# Substitutions in a minibinder against SUS1

The target is the transcription and mRNA export factor SUS1.

Target sequence: MSTNNSTQQQDELDQIKSKIQDNLISSGNYDIINKQLKLQLYESGWYDKVSQIASRELMDHQQEVNSSNSNSSNSNKKNELTFDQLFAFVKPKAEELVPNEVKQDILNRITKYLDDIIQ

Starting binder sequence: MSNLSERERRRLIREARGEFLSKLKPFVDALIFVAARRRLASFFGEEVSDEEDEDAFRAWLAA

Structure prediction before any mutation:
Amino acid sequence: MSTNNSTQQQDELDQIKSKIQDNLISSGNYDIINKQLKLQLYESGWYDKVSQIASRELMDHQQEVNSSNSNSSNSNKKNELTFDQLFAFVKPKAEELVPNEVKQDILNRITKYLDDIIQ
Amino acid sequence: MSNLSERERRRLIREARGEFLSKLKPFVDALIFVAARRRLASFFGEEVSDEEDEDAFRAWLAA
């Protein structure tokens, strides 16, 4: 009958996990780290680059539509750029543009916070 | 002090870090979403208020 230790340790793990989740939300640490991530992305120029990618795609799509309209009677409006198409174009490029130094700093902040509360 | 072993402590840190990172991805996606939405509106000469951006950001994260 040695399984009592496993059950007790699993109950303790569950209680610690719940405390971590409560602490992350109630302490505001999710908000702090998210605000830091947003700040570092902005200061690194990431937000400007993502905005430029979106603007360039919008201009390129409009130029393609204008060329079609000027060359032929092809007035098919199915080629208009939707938000979903813009977002799908921008998202993978924006993810690749996240600087490694920002990733590392945020990982370090998360790890330090967790080391502090899981003692 | 709990009865947590060092191995269990490291496991909890890894799991909590993974959970935190999984929440950061939607946060970054929401930033991209708001940026793209604002640029599309600007391209068509429409204004988007800061409140509309915040509402869109929160709605994205809730999904």

All structures and effects on binding described here are computational predictions rather than measurements.

## 1. Positions 12 and 43

Changing leucine 12 to tryptophan and phenylalanine 43 to histidine in the starting binder is predicted to destabilize the complex. These residues lie toward opposite ends of the first helix, Leu12 against target Leu13, Ile16 and Lys17, and Phe43 against target Leu58, Met59 and Gln62. The variant cannot be placed reliably, so its contacts are unknown. The starting design remains the template.

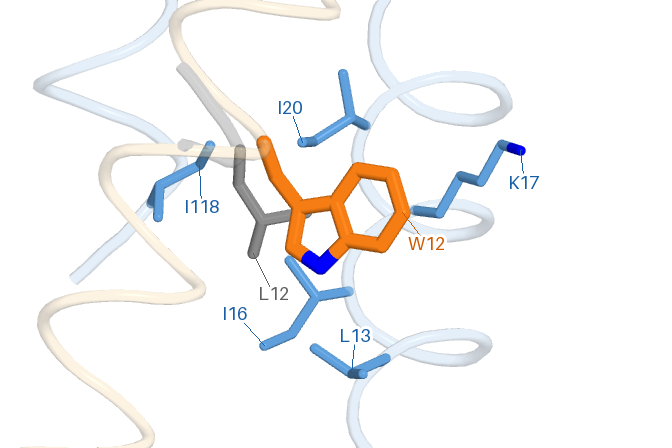
Leucine 12 to tryptophan near target Leu13, Ile16 and Lys17, with the old side chain gray, the new one orange and target residues blue. These views use one predicted model apiece and draw its polar contacts as dashes; the text goes by what most predictions agree on, which may be fewer bonds.

## 2. Positions 16 and 17

Predicted binding is greatly improved by alanine 16 to leucine with arginine 17 to glycine. Ala16 meets only target Leu114, whereas leucine also reaches target Lys17 and Ile20. Glycine largely gives up the arginine's packing against target Leu107 and Ile110. The gain may reflect fuller hydrophobic packing, removal of a charge from a nonpolar surface, or both. This variant becomes the template.

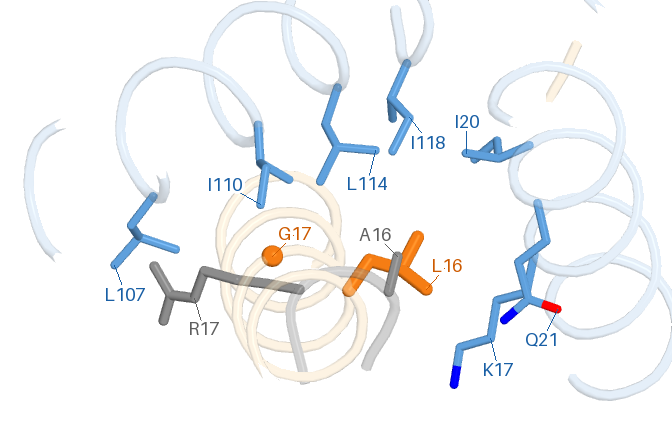
Alanine 16 to leucine and arginine 17 to glycine among target Lys17, Ile20, Leu107, Ile110 and Leu114.

## 3. Positions 21, 29, 34 and 43

Together, leucine 21 to phenylalanine, aspartate 29 to serine, valine 34 to alanine and phenylalanine 43 to isoleucine are strongly disfavored by the calculation. Phe21 adds contacts with target Lys103 and Leu107, but Ser29 loses the salt bridge to target Lys91, and Ile43 retains only target Leu58. Position 34 contributes little contact either way. The lost charge pair is one plausible cost.

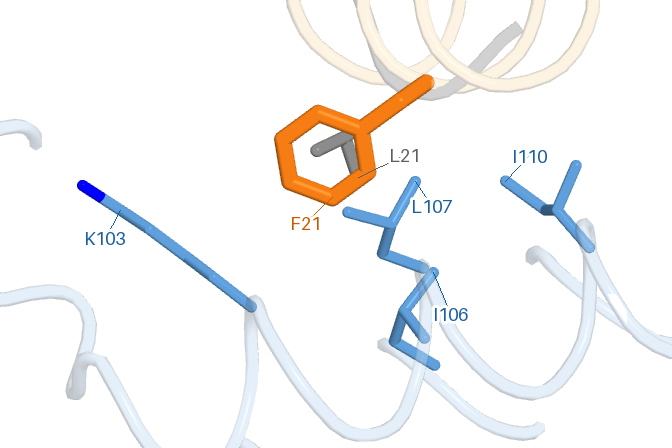
Leucine 21 to phenylalanine beside target Lys103, Ile106, Leu107 and Ile110.

## 4. Positions 27 and 35

With phenylalanine 27 to tyrosine and alanine 35 to proline, computed binding goes down sharply. In the template, Phe27 rests on target Asn34 and Lys38, and Ala35 on target Tyr47. No dependable arrangement emerges for the variant. Proline lacks the backbone amide hydrogen that a helix needs and may distort the binding helix.

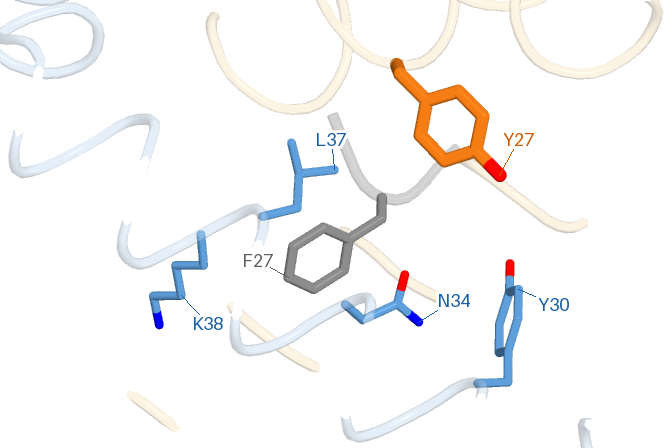
Phenylalanine 27 to tyrosine, overlaid on the template pose, near target Asn34 and Lys38.

## 5. Positions 36 and 43

Alanine 36 to aspartate with phenylalanine 43 to valine is predicted to be highly deleterious. Ala36 faces target Phe83 and Leu86, where burying a carboxylate would probably be costly, and valine shortens the side chain facing target Leu58. This reading rests on the template, because the variant's placement is uncertain.

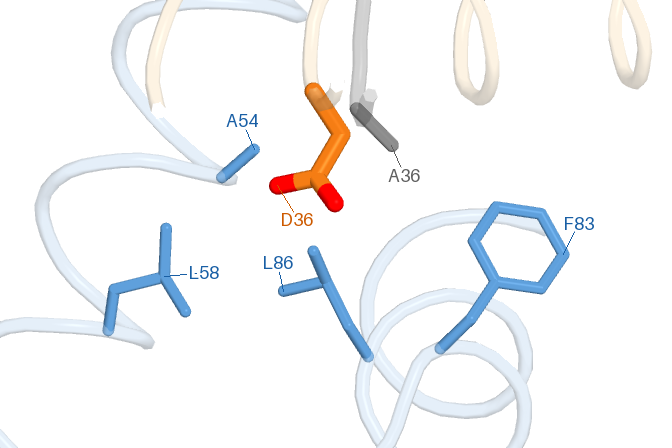
Alanine 36 to aspartate near target Ala54, Leu58, Phe83 and Leu86.

## 6. Positions 20, 27, 32 and 43

Combining phenylalanine 20 to tryptophan, phenylalanine 27 to tyrosine, isoleucine 32 to lysine and phenylalanine 43 to aspartate is predicted to destabilize the complex severely. The template's Phe20 sits among target Ile20, Gln21, Leu24, Ile110 and Leu114, while its Ile32 meets target Trp46, Phe87, Lys91 and Ala94. Extra bulk or charge may suit these largely nonpolar sites poorly, although no reliable structure shows this.

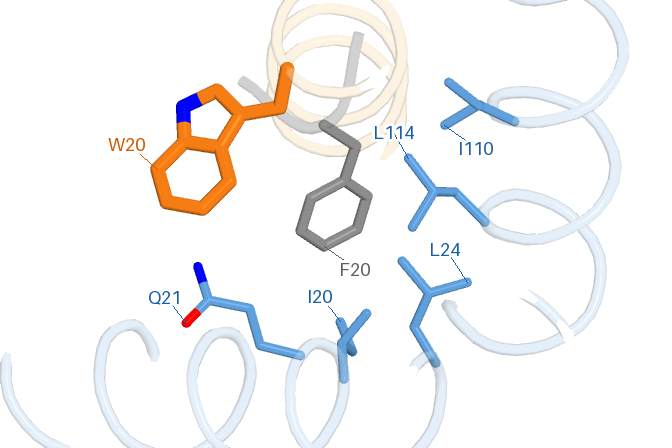
Phenylalanine 20 to tryptophan, overlaid on the template pose, among target Ile20, Leu24, Ile110 and Leu114.

## 7. Positions 1, 24, 43 and 60

Predicted binding is greatly reduced by methionine 1 to valine, leucine 24 to proline, phenylalanine 43 to serine and tryptophan 60 to tyrosine. The new contacts are unresolved. Previously, Leu24 lies against target Tyr30, Ile33 and Leu37, and Trp60, on the second helix, against target Phe83 and Phe87. A mid-helix proline is a likely contributor, though its effect is not isolated.

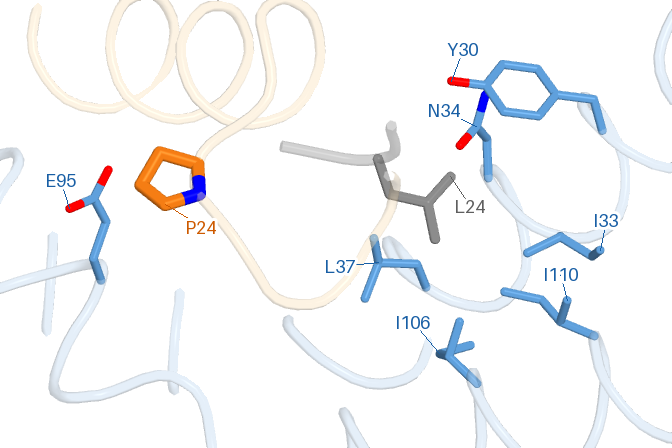
Leucine 24 to proline, overlaid on the template pose, near target Tyr30, Ile33 and Leu37.

## 8. Positions 32 and 37

Isoleucine 32 to lysine with arginine 37 to methionine is strongly disfavored by the calculation, which finds no trustworthy binding mode. Arg37 only grazes target Phe83, whereas Ile32 nestles against target Trp46 and Phe87. Lysine would bring a positive charge into that aromatic site, beside target Lys91, making it the likelier cause.

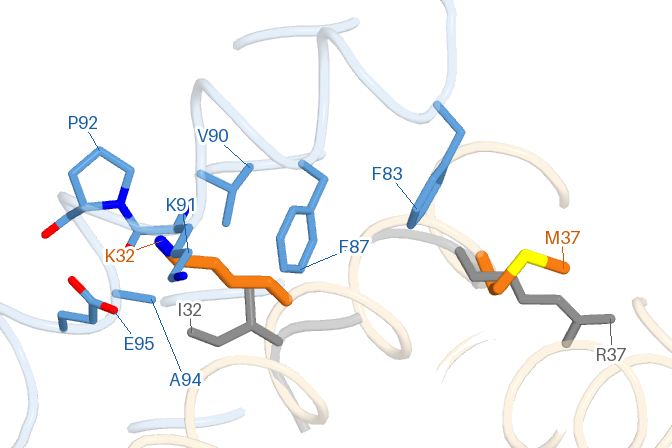
Isoleucine 32 to lysine and arginine 37 to methionine, overlaid on the template pose, near target Phe83, Phe87 and Lys91.

## 9. Positions 24 and 35

Computed binding goes down with leucine 24 to lysine and alanine 35 to valine. Lys24 keeps target Leu37 and hydrogen bonds to target Asn34, but leaves target Tyr30 and Ile33. Binder Lys23 also loses its backbone hydrogen bond to that tyrosine. Val35 extends beyond target Tyr47 to Val50 and Ser51, apparently without compensating for the lost packing.

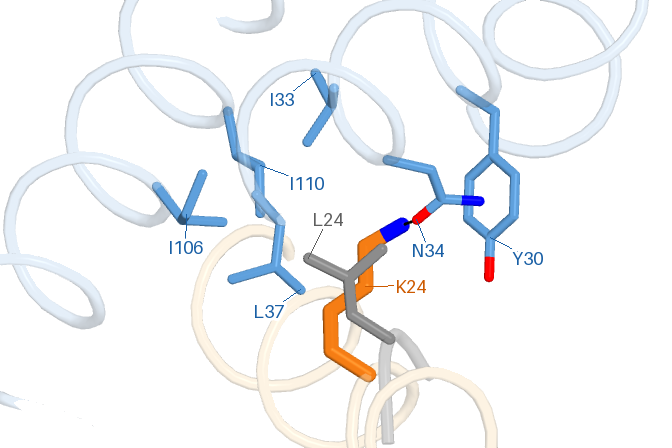
Leucine 24 to lysine among target Tyr30, Ile33, Asn34 and Leu37.

## 10. Positions 12 and 31

The pairing of leucine 12 to phenylalanine and leucine 31 to proline is predicted to be very deleterious. In the template, Leu12 touches target Lys17 and Ile118, and Leu31 touches target Lys38 and Trp46. The variant has no well-defined position, but proline could both remove packing and bend the helix.

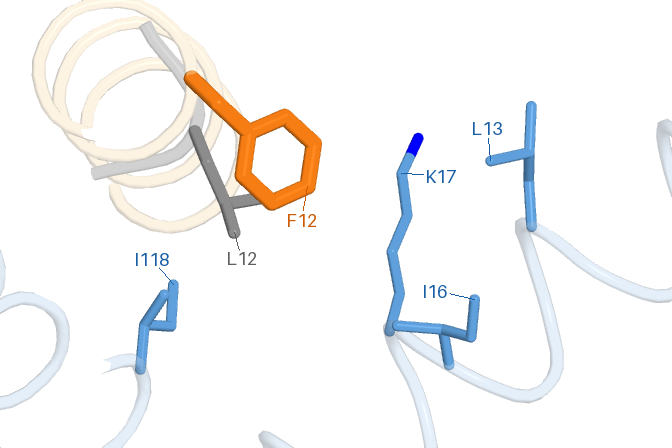
Leucine 12 to phenylalanine near target Leu13, Ile16, Lys17 and Ile118.

## 11. Positions 21 and 60

Leucine 21 to valine with tryptophan 60 to aspartate greatly reduces predicted binding. Leu21 packs against target Ile106 and Ile110, a surface that valine scarcely reaches. Asp60 forms a salt bridge with target Lys38, replacing the tryptophan's contacts with target Phe83 and Phe87 and its hydrogen bond to target Asp84. The new charge pair seems a poor exchange for hydrophobic contact.

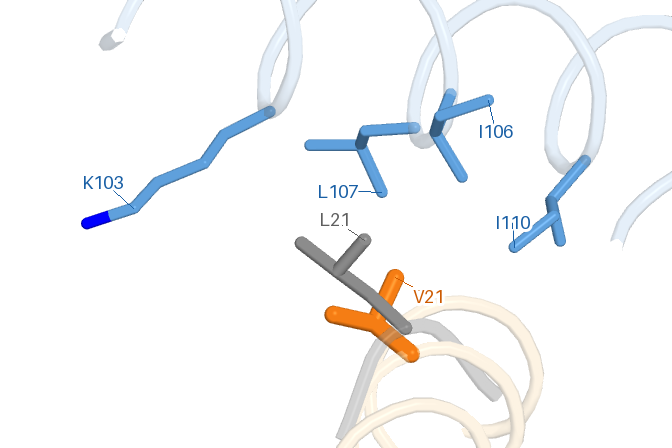
Leucine 21 to valine beside target Ile106, Leu107 and Ile110.

## 12. Positions 13 and 39

Changing isoleucine 13 to lysine and arginine 39 to glutamate is predicted to destabilize the complex substantially. The binder adopts a different pose. Position 13 moves from target Thr111, Leu114 and Asp115 to Ile118, and position 39 from target Ser51, Ala54 and Ser55 to Tyr47, losing a hydrogen bond. The rearrangement obscures each substitution's share.

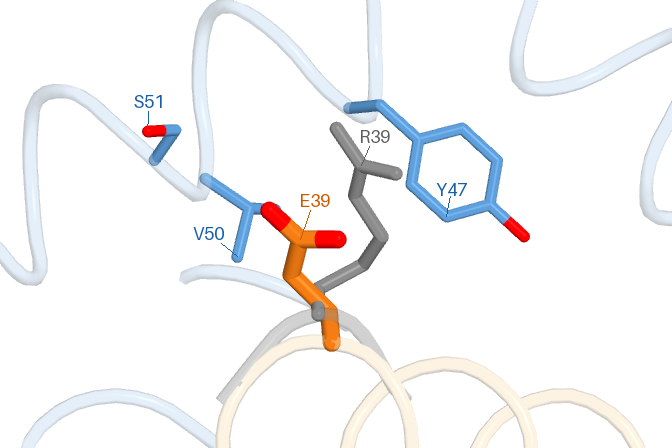
Arginine 39 to glutamate near target Tyr47, Val50 and Ser51, with the template overlaid on the new pose.

## 13. Positions 9, 13, 20 and 23

The calculation strongly disfavors the combination of arginine 9 to tyrosine, isoleucine 13 to tyrosine, phenylalanine 20 to leucine and lysine 23 to aspartate. Tyr9 loses the arginine's salt bridge to target Asp115 and its hydrogen bonds to the target's C-terminal backbone. Leu20 no longer reaches target Ile20 or Leu114. These losses probably outweigh a new hydrogen bond from Tyr13 to target Asp115, while Asp23 preserves the backbone bond to target Tyr30.

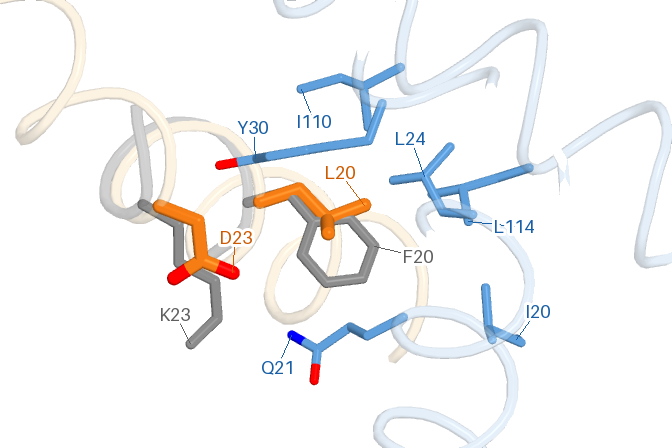
Phenylalanine 20 to leucine and lysine 23 to aspartate near target Gln21, Leu24, Tyr30 and Ile110.

## 14. Positions 9 and 36

Computed binding goes down steeply with arginine 9 to lysine and alanine 36 to glycine. Lysine retains the charge that pairs with target Asp115 but lacks arginine's broad hydrogen-bonding group. Glycine removes the methyl facing target Phe83 and Leu86 and may loosen the helix. Either could matter, as the variant's geometry is undetermined.

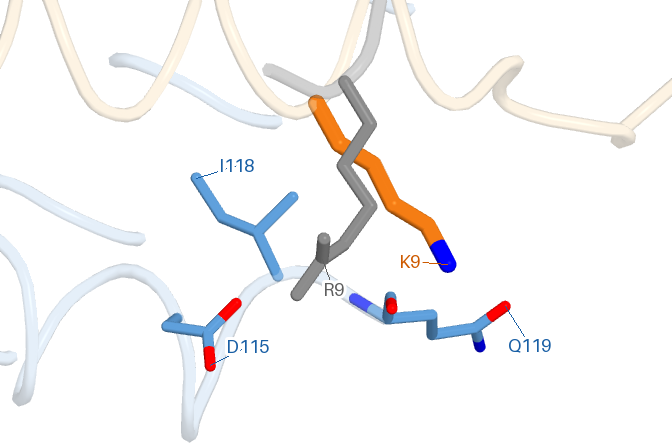
Arginine 9 to lysine, overlaid on the template pose, beside target Asp115, Ile118 and Gln119.

## 15. Positions 27 and 36

Phenylalanine 27 to lysine with alanine 36 to leucine is predicted to be deleterious. Lys27 keeps target Asn34 and trades target Lys38 for Leu37. Leu36 adds target Ala54, Phe87 and Val90 to the alanine's partners. The broader contact does not explain the decline, although crowding or loss of the aromatic ring might.

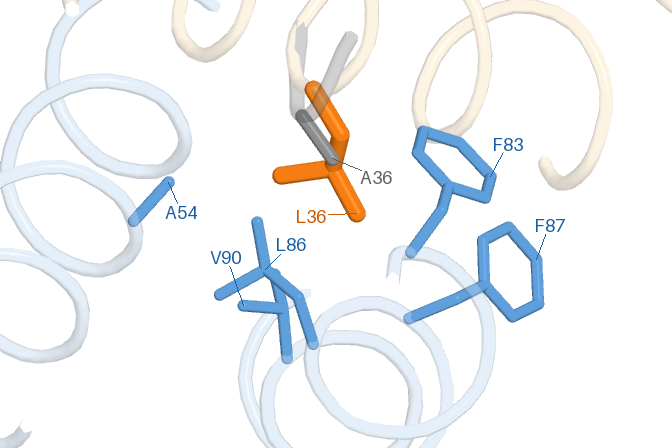
Alanine 36 to leucine among target Ala54, Phe83, Leu86, Phe87 and Val90.

## 16. Positions 9 and 13

Predicted binding is much reduced by arginine 9 to lysine with isoleucine 13 to methionine. Lys9 still touches target Ile118 but forms neither the salt bridge nor the hydrogen bonds to the backbone of target Asp115, Ile118 and Gln119. Met13 loses target Thr111. Positive charge alone thus appears insufficient at position 9, though methionine may share responsibility.

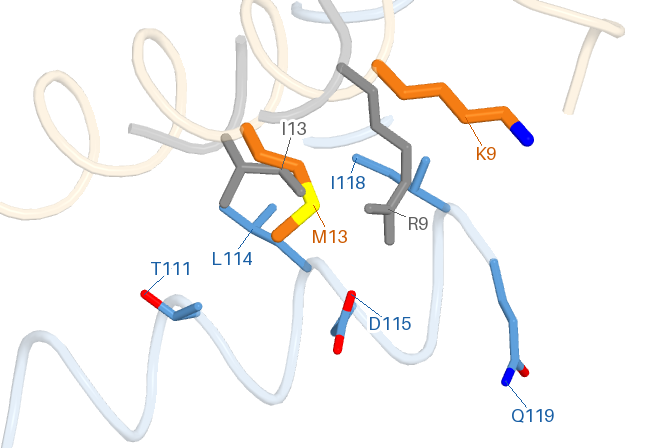
Isoleucine 13 to methionine and arginine 9 to lysine near target Thr111, Asp115 and Ile118.

## 17. Positions 40 and 43

Leucine 40 to tyrosine with phenylalanine 43 to serine is predicted to stabilize the complex. Leu40 contacts only target Phe83, whereas tyrosine also covers target Leu58, Thr82 and Leu86 and hydrogen bonds to the backbone of target Leu81. Ser43 keeps target Leu58 but releases Met59 and Gln62. The tyrosine's ring and hydroxyl plausibly outweigh that loss, and both substitutions enter the template.

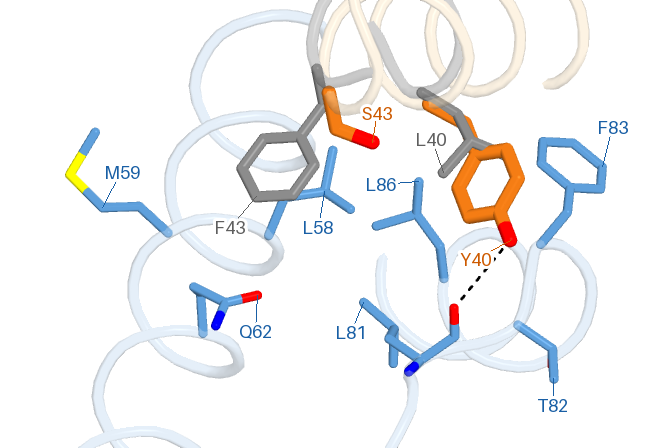
Leucine 40 to tyrosine and phenylalanine 43 to serine near target Leu58, Leu81, Phe83 and Leu86.

## 18. Positions 1 and 39

Methionine 1 to tyrosine with arginine 39 to phenylalanine is heavily disfavored by the calculation. Neither residue at position 1 makes a persistent contact, and Phe39 meets target Ser51 and Ala54 as arginine does. Elsewhere, binder Phe27 loses target Tyr30 and binder Val28 loses target Trp46. Contacts at the substituted sites do not account for so large an effect.

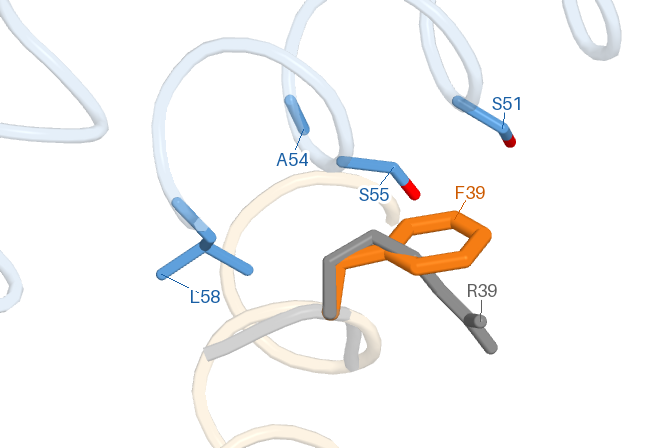
Arginine 39 to phenylalanine beside target Ser51, Ala54, Ser55 and Leu58.

## 19. Positions 8, 23, 26 and 30

Computed binding goes up with glutamate 8 to glutamine, lysine 23 to arginine, proline 26 to lysine and alanine 30 to glycine. Gln8 gains contact with target Leu13, and Arg23 adds packing against target Tyr30 to the existing backbone hydrogen bond. Positions 26 and 30 make no lasting target contact before or after, although removing proline may steady the helix. All four substitutions are carried forward, with their individual effects unresolved.

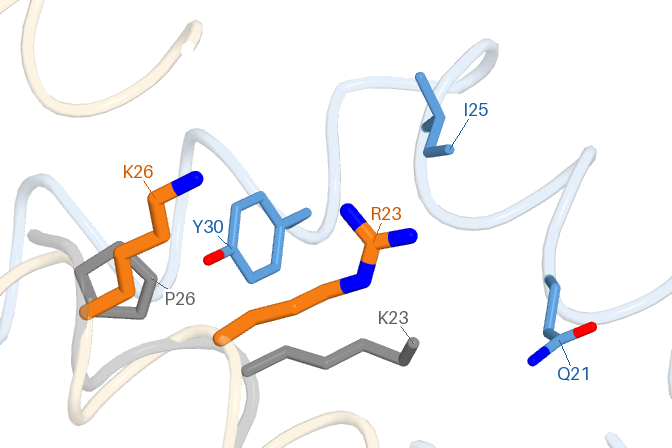
Lysine 23 to arginine and proline 26 to lysine, shown with target Gln21, Ile25 and Tyr30.

## The final design and the preferences of SUS1

Variant 19, which inherits the substitutions of variants 2 and 17, is the best design. Its interface is modelled with confidence, and predicted binding is greatly improved over the start.

Final binder sequence: MSNLSERQRRRLIRELGGEFLSRLKKFVDGLIFVAARRRYASSFGEEVSDEEDEDAFRAWLAA

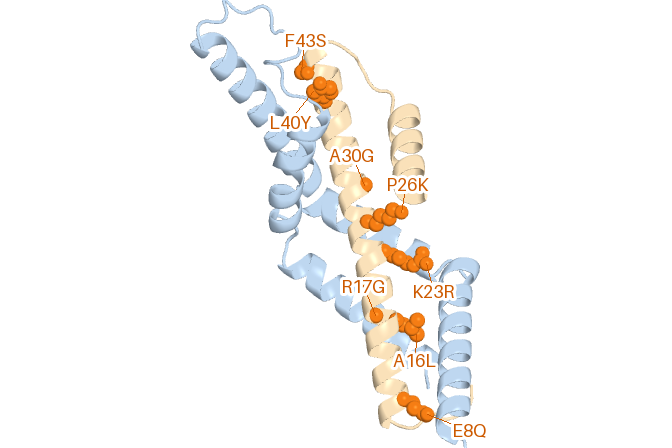
The final complex, with the target pale blue, the binder pale orange and side chains that differ from the start as orange spheres.

The predictions favor a long, unbroken helix with a hydrophobic face, although each positional preference is inferred from grouped substitutions. Binder Ile13, Leu16, Phe20, Leu21 and Leu24 cover the nonpolar surface around target Ile20, Leu24, Leu37, Leu107, Ile110 and Leu114, with glycine accompanying them at position 17. Binder Phe27, Leu31, Ile32 and Trp60 continue that face across target Lys38, Trp46 and Phe87. Near target Phe83, the favored combination is a small alanine at 36 and a tyrosine at 40 that both packs and hydrogen bonds, alongside which serine suffices at 43.

The favored designs also keep their polar anchors, with binder Arg9 at target Asp115, binder Asp29 at target Lys91 and binder Arg39 beside target Ser51. The calculations argue against introducing proline into the binding helix, placing charges at positions 13, 24, 32 or 36, shrinking Leu21 or Trp60, and treating lysine as a substitute for Arg9.